# Mutating a minibinder against a squalene cyclase domain

The surface this binder covers is made mostly of loops, where prolines, glycines and other nonpolar residues lie among exposed backbone groups and a few charges. It belongs to a bacterial squalene cyclase C-terminal domain-containing protein, and the binder is a helical minibinder of 67 residues. All structures and outcomes here come from computation, not from experiment.

Target sequence: MFKWIGLKRCLSLILTLWLGGCSASLPPPPLDTAQQLLDRACHYLWSKQSDDGGWHSETHGLLRSGQALTPFVLHALVEATPQLNEQQRDQVERALDFIRSSVNSDGVVGLGDPDVAEYPNYASAFAVRCLVAAGRQQDRDLIELICRYLQSQQFSDDRGFGRDHPVHGAWGFGGPLPRGGSPGHVDISYTRHVLEALRDADAIDEKIAGRSQLFLNRMQREGGFYFSPVVGAANKGNTAEDDEGIIYLPYATATSEGLLALLASGVQLADRRVLGALAWLESHPDLDHPGGIPSDHPEQWGKVLFYYHLAIRGEVAIASSNSDHLLEPLAILLADRQRVDGSFVNPHGTLMKEDDPILATTLAITALDAALCR

Starting binder: MVTDKDIYAFAQYNISFVDELFDEEIDKVVEYLKENGIDVSAEEVKEIVKDPNFTTKDLFDFLKKHA

The two are predicted to dock like this:
């Protein structure tokens, strides 16, 4: 009989009964909805815009300039906010001005601070996506300038990386190559983001598409994808070995990147390569841990990549028109992780910068917005 | 002869190799630097990049000191 306890001592006893593991249990409180999580997370990100119009990491020096972080945040926020209020419209205009001022005379974004190289190919790709989506007539020539830079960054015969080179058709970190330098960090994530930006700007010709698909075809195994042909340690999945050396096996985040890159390069949803990647992901459906990553990996990549994995699963769901099943699982996963200010943070995520709340929250709203299918 | 411009371009370009603390890639960076007259150890490079507040300038200043 738990309906009535009406005594002064009962305030202490009521608290004890509510905490009490020794008597009747109460039902757990209802979880927050995905929409409630998204609204609070977006509120956090809108509140973090700096006076200069950008978003800047307070956690990582390489995200301090905001030149990659700003267009990354802005694109996700506008996608997640279908009806902007007057203040948000002003914030968007200030962020677009920050992005415009970030473009150097060569069309590169991410190199405007002489002390910080903020991921120039990511920064340039995200900037193109923001400027194209904003659709301002004044930005047409600026978009073309950035796209010419990004096109020049594809590894090709003209750059000394012929069709037999593992990086042929891919993109890397960006900026100028040093004298006698290697191609640098080259992977399907850089490649996917640049392809998506160039597609949005209608800047993929047949040569670019063909080279991109040669790269992606080499990266696909049994329907899934591995991450980098030249940075072995960046491959976070399992390995095998044959007569010729190490074989990098597919995993969920790399497979999601490869699928999105195929689509961005112009491959159709019905193509066997895309269907193979979708089937691979369907057979590895866990959202809490990216399938194919060893749970005992010394770096704990499965924990490190938590928000990135959720975001890219959401992007795959949108691209394949199959987001119906994400809503409840994402709300369950995220409900007890949201901070009182609306932010998310991955305390295990330092190696991928998910311990920065601006970055982690941006990834979370990408996942939540995709699940809400707006 | 390695110029300041070369050292800065190297720091800018190779940051993504060292930023994720990949031991094999840091060893490749150290070998490349040695071929270009900059003699540093993998441990010295890791000491710079393990601070989450490090920037491209920090790596440039370190490399210039050893050029």

Each candidate is made from the baseline, the best design so far, and compared with it. Residues belong to the binder unless marked as the target's.

## Glycine in place of Glu20

Q: What happens when this loop residue loses its side chain?

A: Predicted affinity rises, and Gly20 joins the baseline. Glutamate rests against target Met352, whereas glycine only grazes target Trp301 and Leu351. Elsewhere, Glu25 gains a hydrogen bond to the backbone of target Gly232. A more flexible loop may help its neighbours settle.

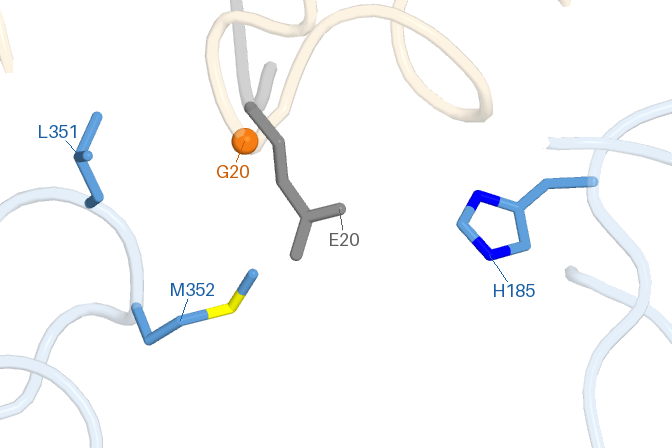
Glycine in place of Glu20, with the old side chain gray, the new residue orange and target His185, Leu351 and Met352 blue. The close-ups each come from a single predicted structure, whose polar contacts are dashed; some don't hold up in repeat predictions, and the text doesn't count them.

## Isoleucine in place of Phe54

Q: Can a branched side chain stand in for this loop's aromatic ring?

A: The candidate is predicted to bind worse, so Phe54 stays. The ring lies against target Leu62, which isoleucine scarcely reaches, suggesting that size or shape matters here.

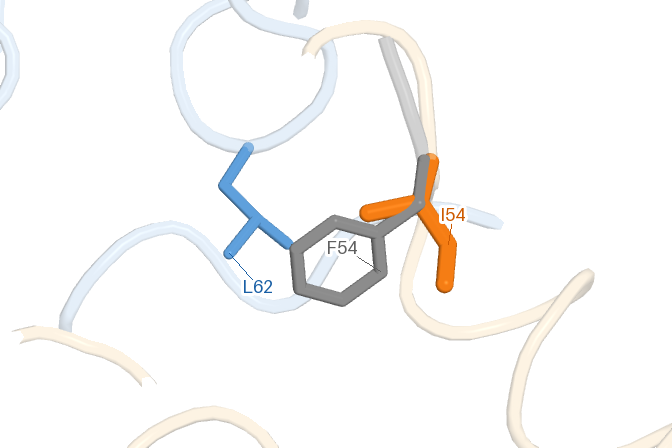
Isoleucine in place of Phe54, beside target Leu62.

## Serine in place of Thr55, leucine in place of Thr56

Q: What comes of replacing both threonines where a loop enters helix 4?

A: Predicted binding is sharply reduced, and neither mutation is kept. Thr55 touches target Gly61 and Val116, while Thr56 hydrogen-bonds to the backbone of target Asp115 and Ala117. The mutant cannot be placed reliably on the target, so its contacts are unknown, as is each mutation's share of the loss.

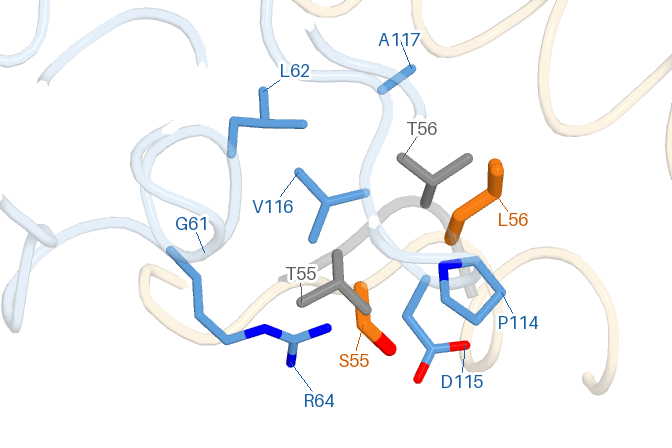
Serine in place of Thr55 and leucine in place of Thr56, near target Gly61, Asp115, Val116 and Ala117.

## Valine in place of Glu25

Q: How does a nonpolar residue fare at this position in helix 2?

A: It underperforms in silico and is dropped. Glutamate leans on target Val231 and hydrogen-bonds to the backbone of target Gly232 and Ala233. Valine's short side chain hardly meets that surface and cannot form such bonds, which probably explains the result.

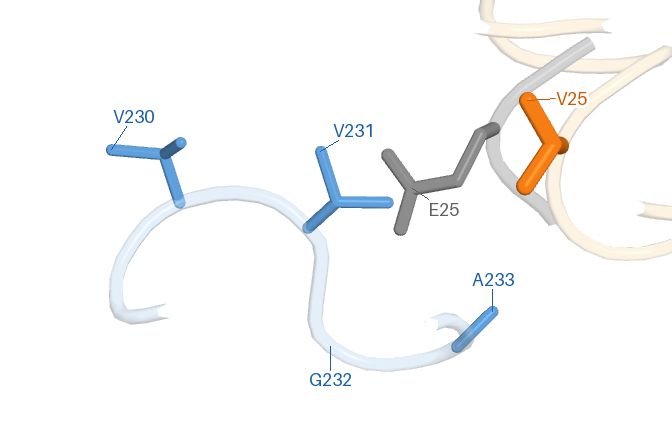
Valine in place of Glu25, with target Val231, Gly232 and Ala233.

## Methionine in place of Tyr13, phenylalanine in place of Thr56

Q: What if helix 1 gives up a ring and helix 4 acquires one?

A: Predicted affinity falls steeply, and the baseline stands. Tyr13 covers target Pro178, Ser182 and Gly184 and hydrogen-bonds to the serine, but methionine retains only the proline contact. Phe56 keeps threonine's packing while losing the bond to target Ala117. This pair alone cannot separate the two effects.

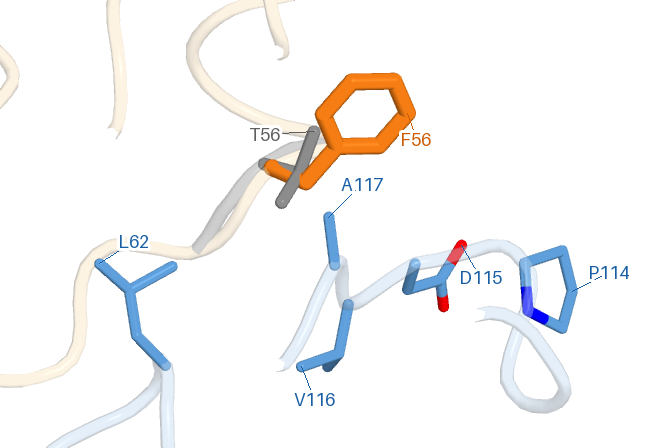
Phenylalanine in place of Thr56, with target Asp115, Val116 and Ala117.

## Isoleucine in place of Gln12

Q: What follows from trading an amide for a hydrocarbon in helix 1?

A: Predicted binding is improved, and Ile12 is carried forward. Glutamine contacts only target Ala117; isoleucine adds target Phe173 and Pro176. Tyr8 and Ala9 now meet that proline too. This nonpolar patch seems to prefer a nonpolar partner.

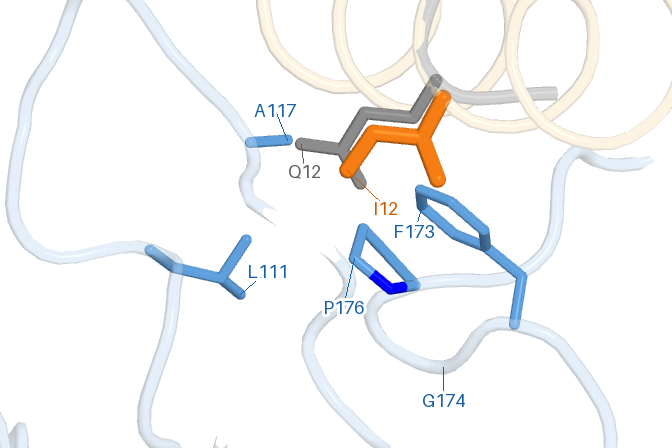
Isoleucine in place of Gln12, among target Ala117, Phe173 and Pro176.

## Glutamine in place of Ile12, alanine in place of Glu25

Q: How does restoring glutamine combine with shortening a side chain in helix 2?

A: Predicted affinity decreases greatly, so both mutations are discarded. Position 12 loses target Phe173 and Pro176, and Ala25 lacks glutamate's bonds to the target backbone. Both losses plausibly contribute, given the earlier single mutations.

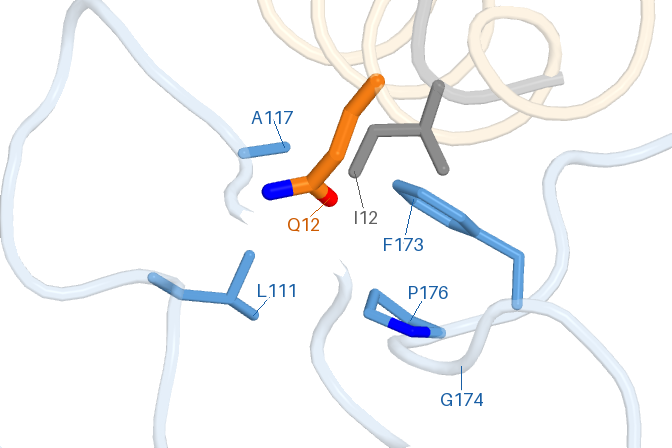
Glutamine in place of Ile12, with target Ala117, Phe173 and Pro176.

## Aspartate in place of Ala9

Q: What does a negative charge do at this point in helix 1?

A: Predicted affinity falls, leaving the baseline as it is. Alanine touches target Pro176 and Pro178, aspartate only the first, and the salt bridge from Asp6 to target Arg179 disappears. The added charge may disturb the local fit.

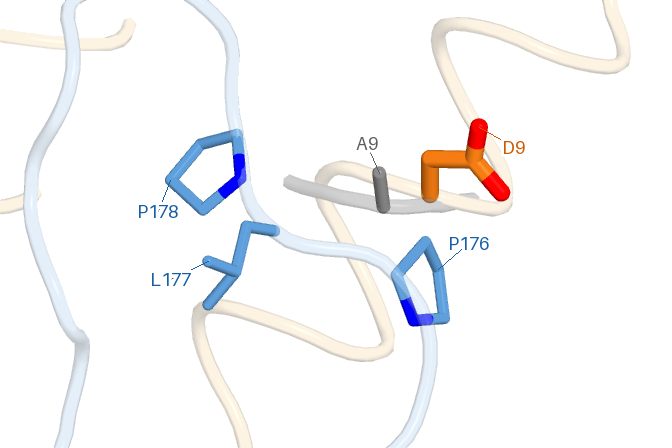
Aspartate in place of Ala9, beside target Pro176, Leu177 and Pro178.

## Arginine in place of Tyr13

Q: Can a long, charged side chain do the work of this helix 1 ring?

A: The candidate is predicted to bind far worse, and Tyr13 remains. Arginine still reaches target Pro178 and Ser182, even hydrogen-bonding to the latter, but loses target Gly184, as methionine does. A flat ring probably fits this loop better than a flexible chain.

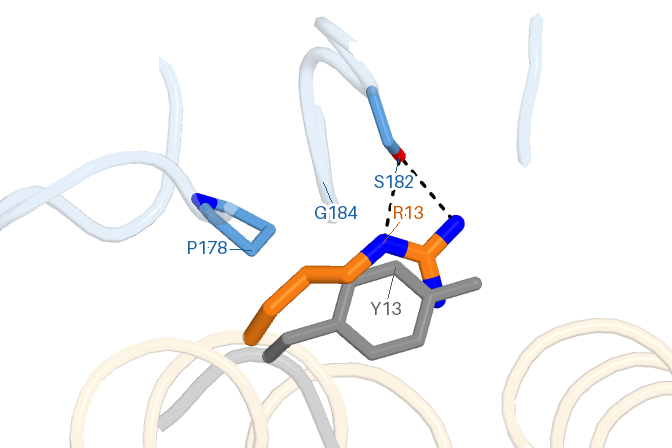
Arginine in place of Tyr13, with target Pro178, Ser182 and Gly184.

## Tyrosine in place of Asp6

Q: What if an aromatic residue replaces this acid early in helix 1?

A: It underperforms badly in silico and is set aside. The salt bridge to target Arg179 gives way to packing against that arginine and target Pro176, and the binder shifts position. The charge pair may help hold helix 1 in register.

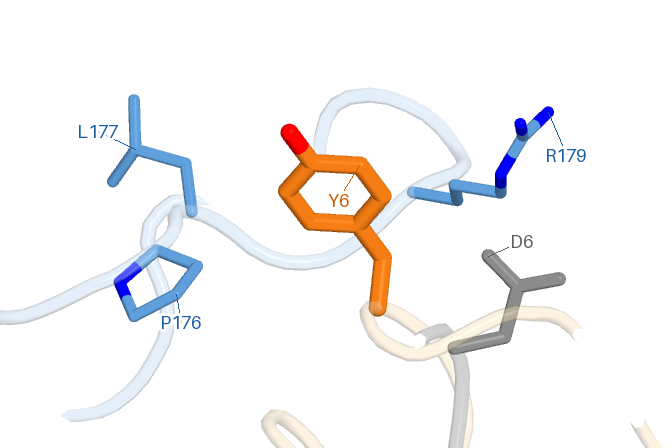
Tyrosine in place of Asp6, near target Pro176 and Arg179.

## Glycine in place of Asp19, glutamate in place of Gly20

Q: Does it matter which of these loop positions carries the acid?

A: Predicted binding is essentially unchanged, and the baseline is retained. Asp19 hydrogen-bonds to target Tyr119 and forms a salt bridge with target Lys353. Gly19 instead bonds to that lysine through its backbone, while Glu20 regains target Met352. Gains and losses may cancel, or a glycine at either position may suffice.

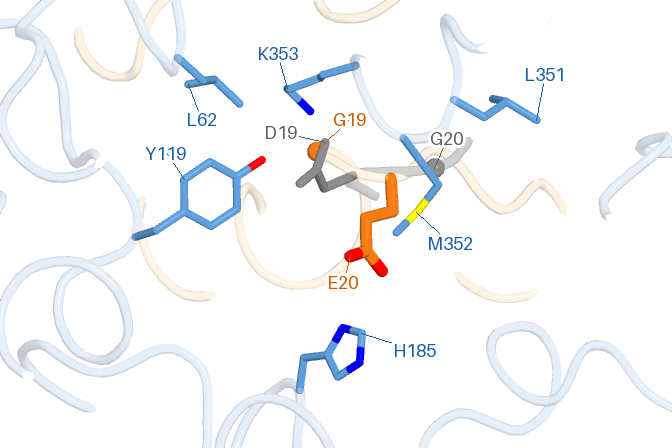
Glycine in place of Asp19 and glutamate in place of Gly20, with target Tyr119, Met352 and Lys353.

## Aspartate in place of Ala9, valine in place of Asn14

Q: How does Asp9 fare alongside a second mutation in helix 1?

A: The pair outperforms the baseline in silico, and both mutations are kept. Asp9 again touches target Pro176 without target Pro178, and Gly20 gains a backbone hydrogen bond with target Leu351. Since Asp9 alone is unfavorable, Val14 appears responsible, by itself or in combination. Neither Asn14 nor Val14 has a lasting target contact, so direct contacts do not explain its effect.

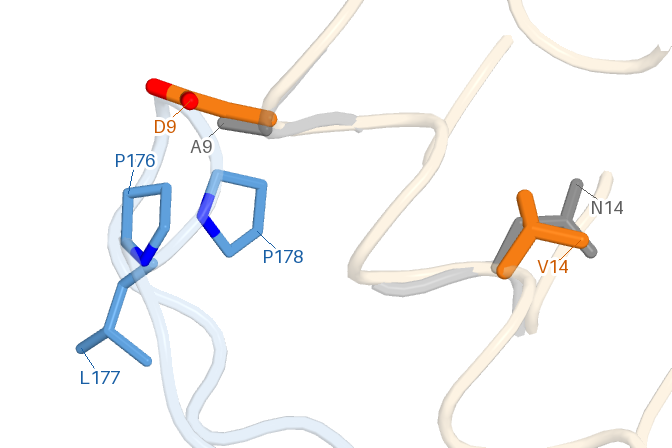
Aspartate in place of Ala9 and valine in place of Asn14, with target Pro176, Leu177 and Pro178.

## Phenylalanine in place of Thr56

Q: What does this helix 4 mutation do on its own?

A: Predicted affinity holds about level, and Thr56 stays. Phenylalanine gives up the hydrogen bonds to target Asp115 and Ala117 but packs along both and target Val116, perhaps compensating. This points to Met13 as the main liability in the earlier pair, although the baseline has since changed.

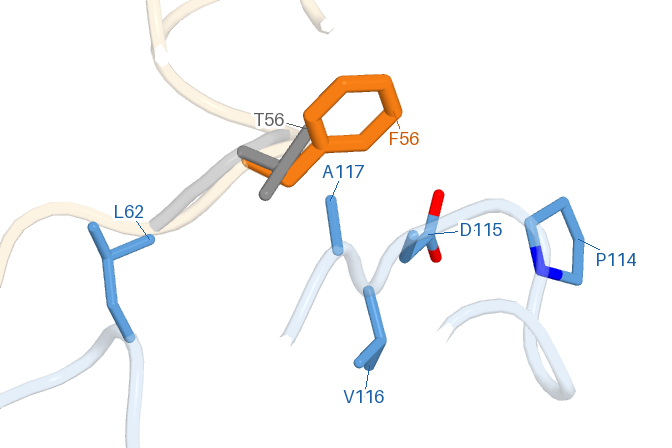
Phenylalanine in place of Thr56, beside target Asp115, Val116 and Ala117.

## Glutamine in place of Asn53

Q: What is the effect of lengthening this loop amide by one carbon?

A: Predicted binding is about the same, so Asn53 is retained. Both residues hydrogen-bond to target Arg64, and glutamine also reaches the backbone of target Glu58 and Thr59. The extra bonds may merely replace bonds to water.

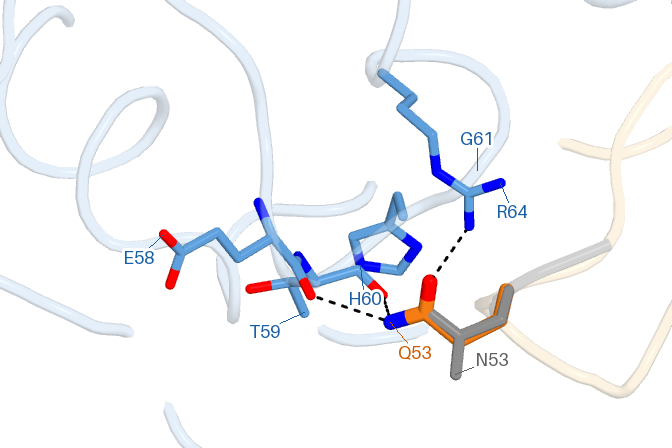
Glutamine in place of Asn53, with target Glu58, Thr59 and Arg64.

## Glycine in place of Val2

Q: What happens when a side chain near the binder's N-terminus is removed?

A: Predicted affinity decreases, and Val2 is kept. Valine only brushes target Arg179, and glycine makes no stable contact. However, Met1 loses its backbone hydrogen bond to that arginine and Asp6 its packing against it, so valine may steady this end of the chain.

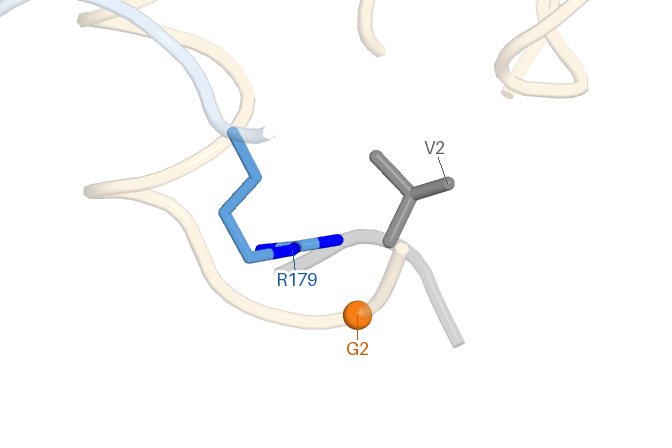
Glycine in place of Val2, near target Arg179.

## The best design and what the target wants

The best design carries aspartate in place of Ala9, isoleucine in place of Gln12, valine in place of Asn14 and glycine in place of Glu20. It is predicted to bind far better than the start, with a confidently modelled interface.

Final binder: MVTDKDIYDFAIYVISFVDGLFDEEIDKVVEYLKENGIDVSAEEVKEIVKDPNFTTKDLFDFLKKHA

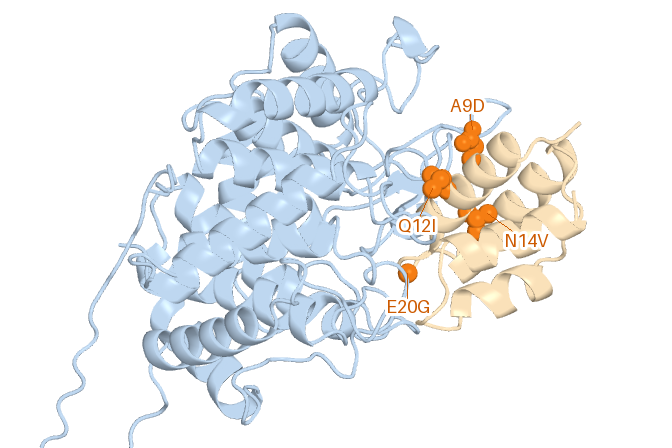
The final complex, with the target pale blue, the binder pale orange and side chains that differ from the start as orange spheres.

The predictions favor an interface built around helix 1, with a nonpolar residue at position 12 against target Phe173, tyrosine at 13 across target Pro178, Ser182 and Gly184, and an acid at 6 paired with target Arg179. They also favor glutamate at 25 beside target Val231 and Ala233, phenylalanine at 54 on target Leu62, and a glycine in the loop after helix 1. Valines at 2 and 14 seem to help indirectly.

Position 53 tolerates glutamine and position 56 phenylalanine, with no predicted gain. The changes to avoid, by these predictions, are flexible chains at 13, smaller side chains at 2, 25 or 54, tyrosine at 6, Asp9 without Val14, and Ser55 together with Leu56.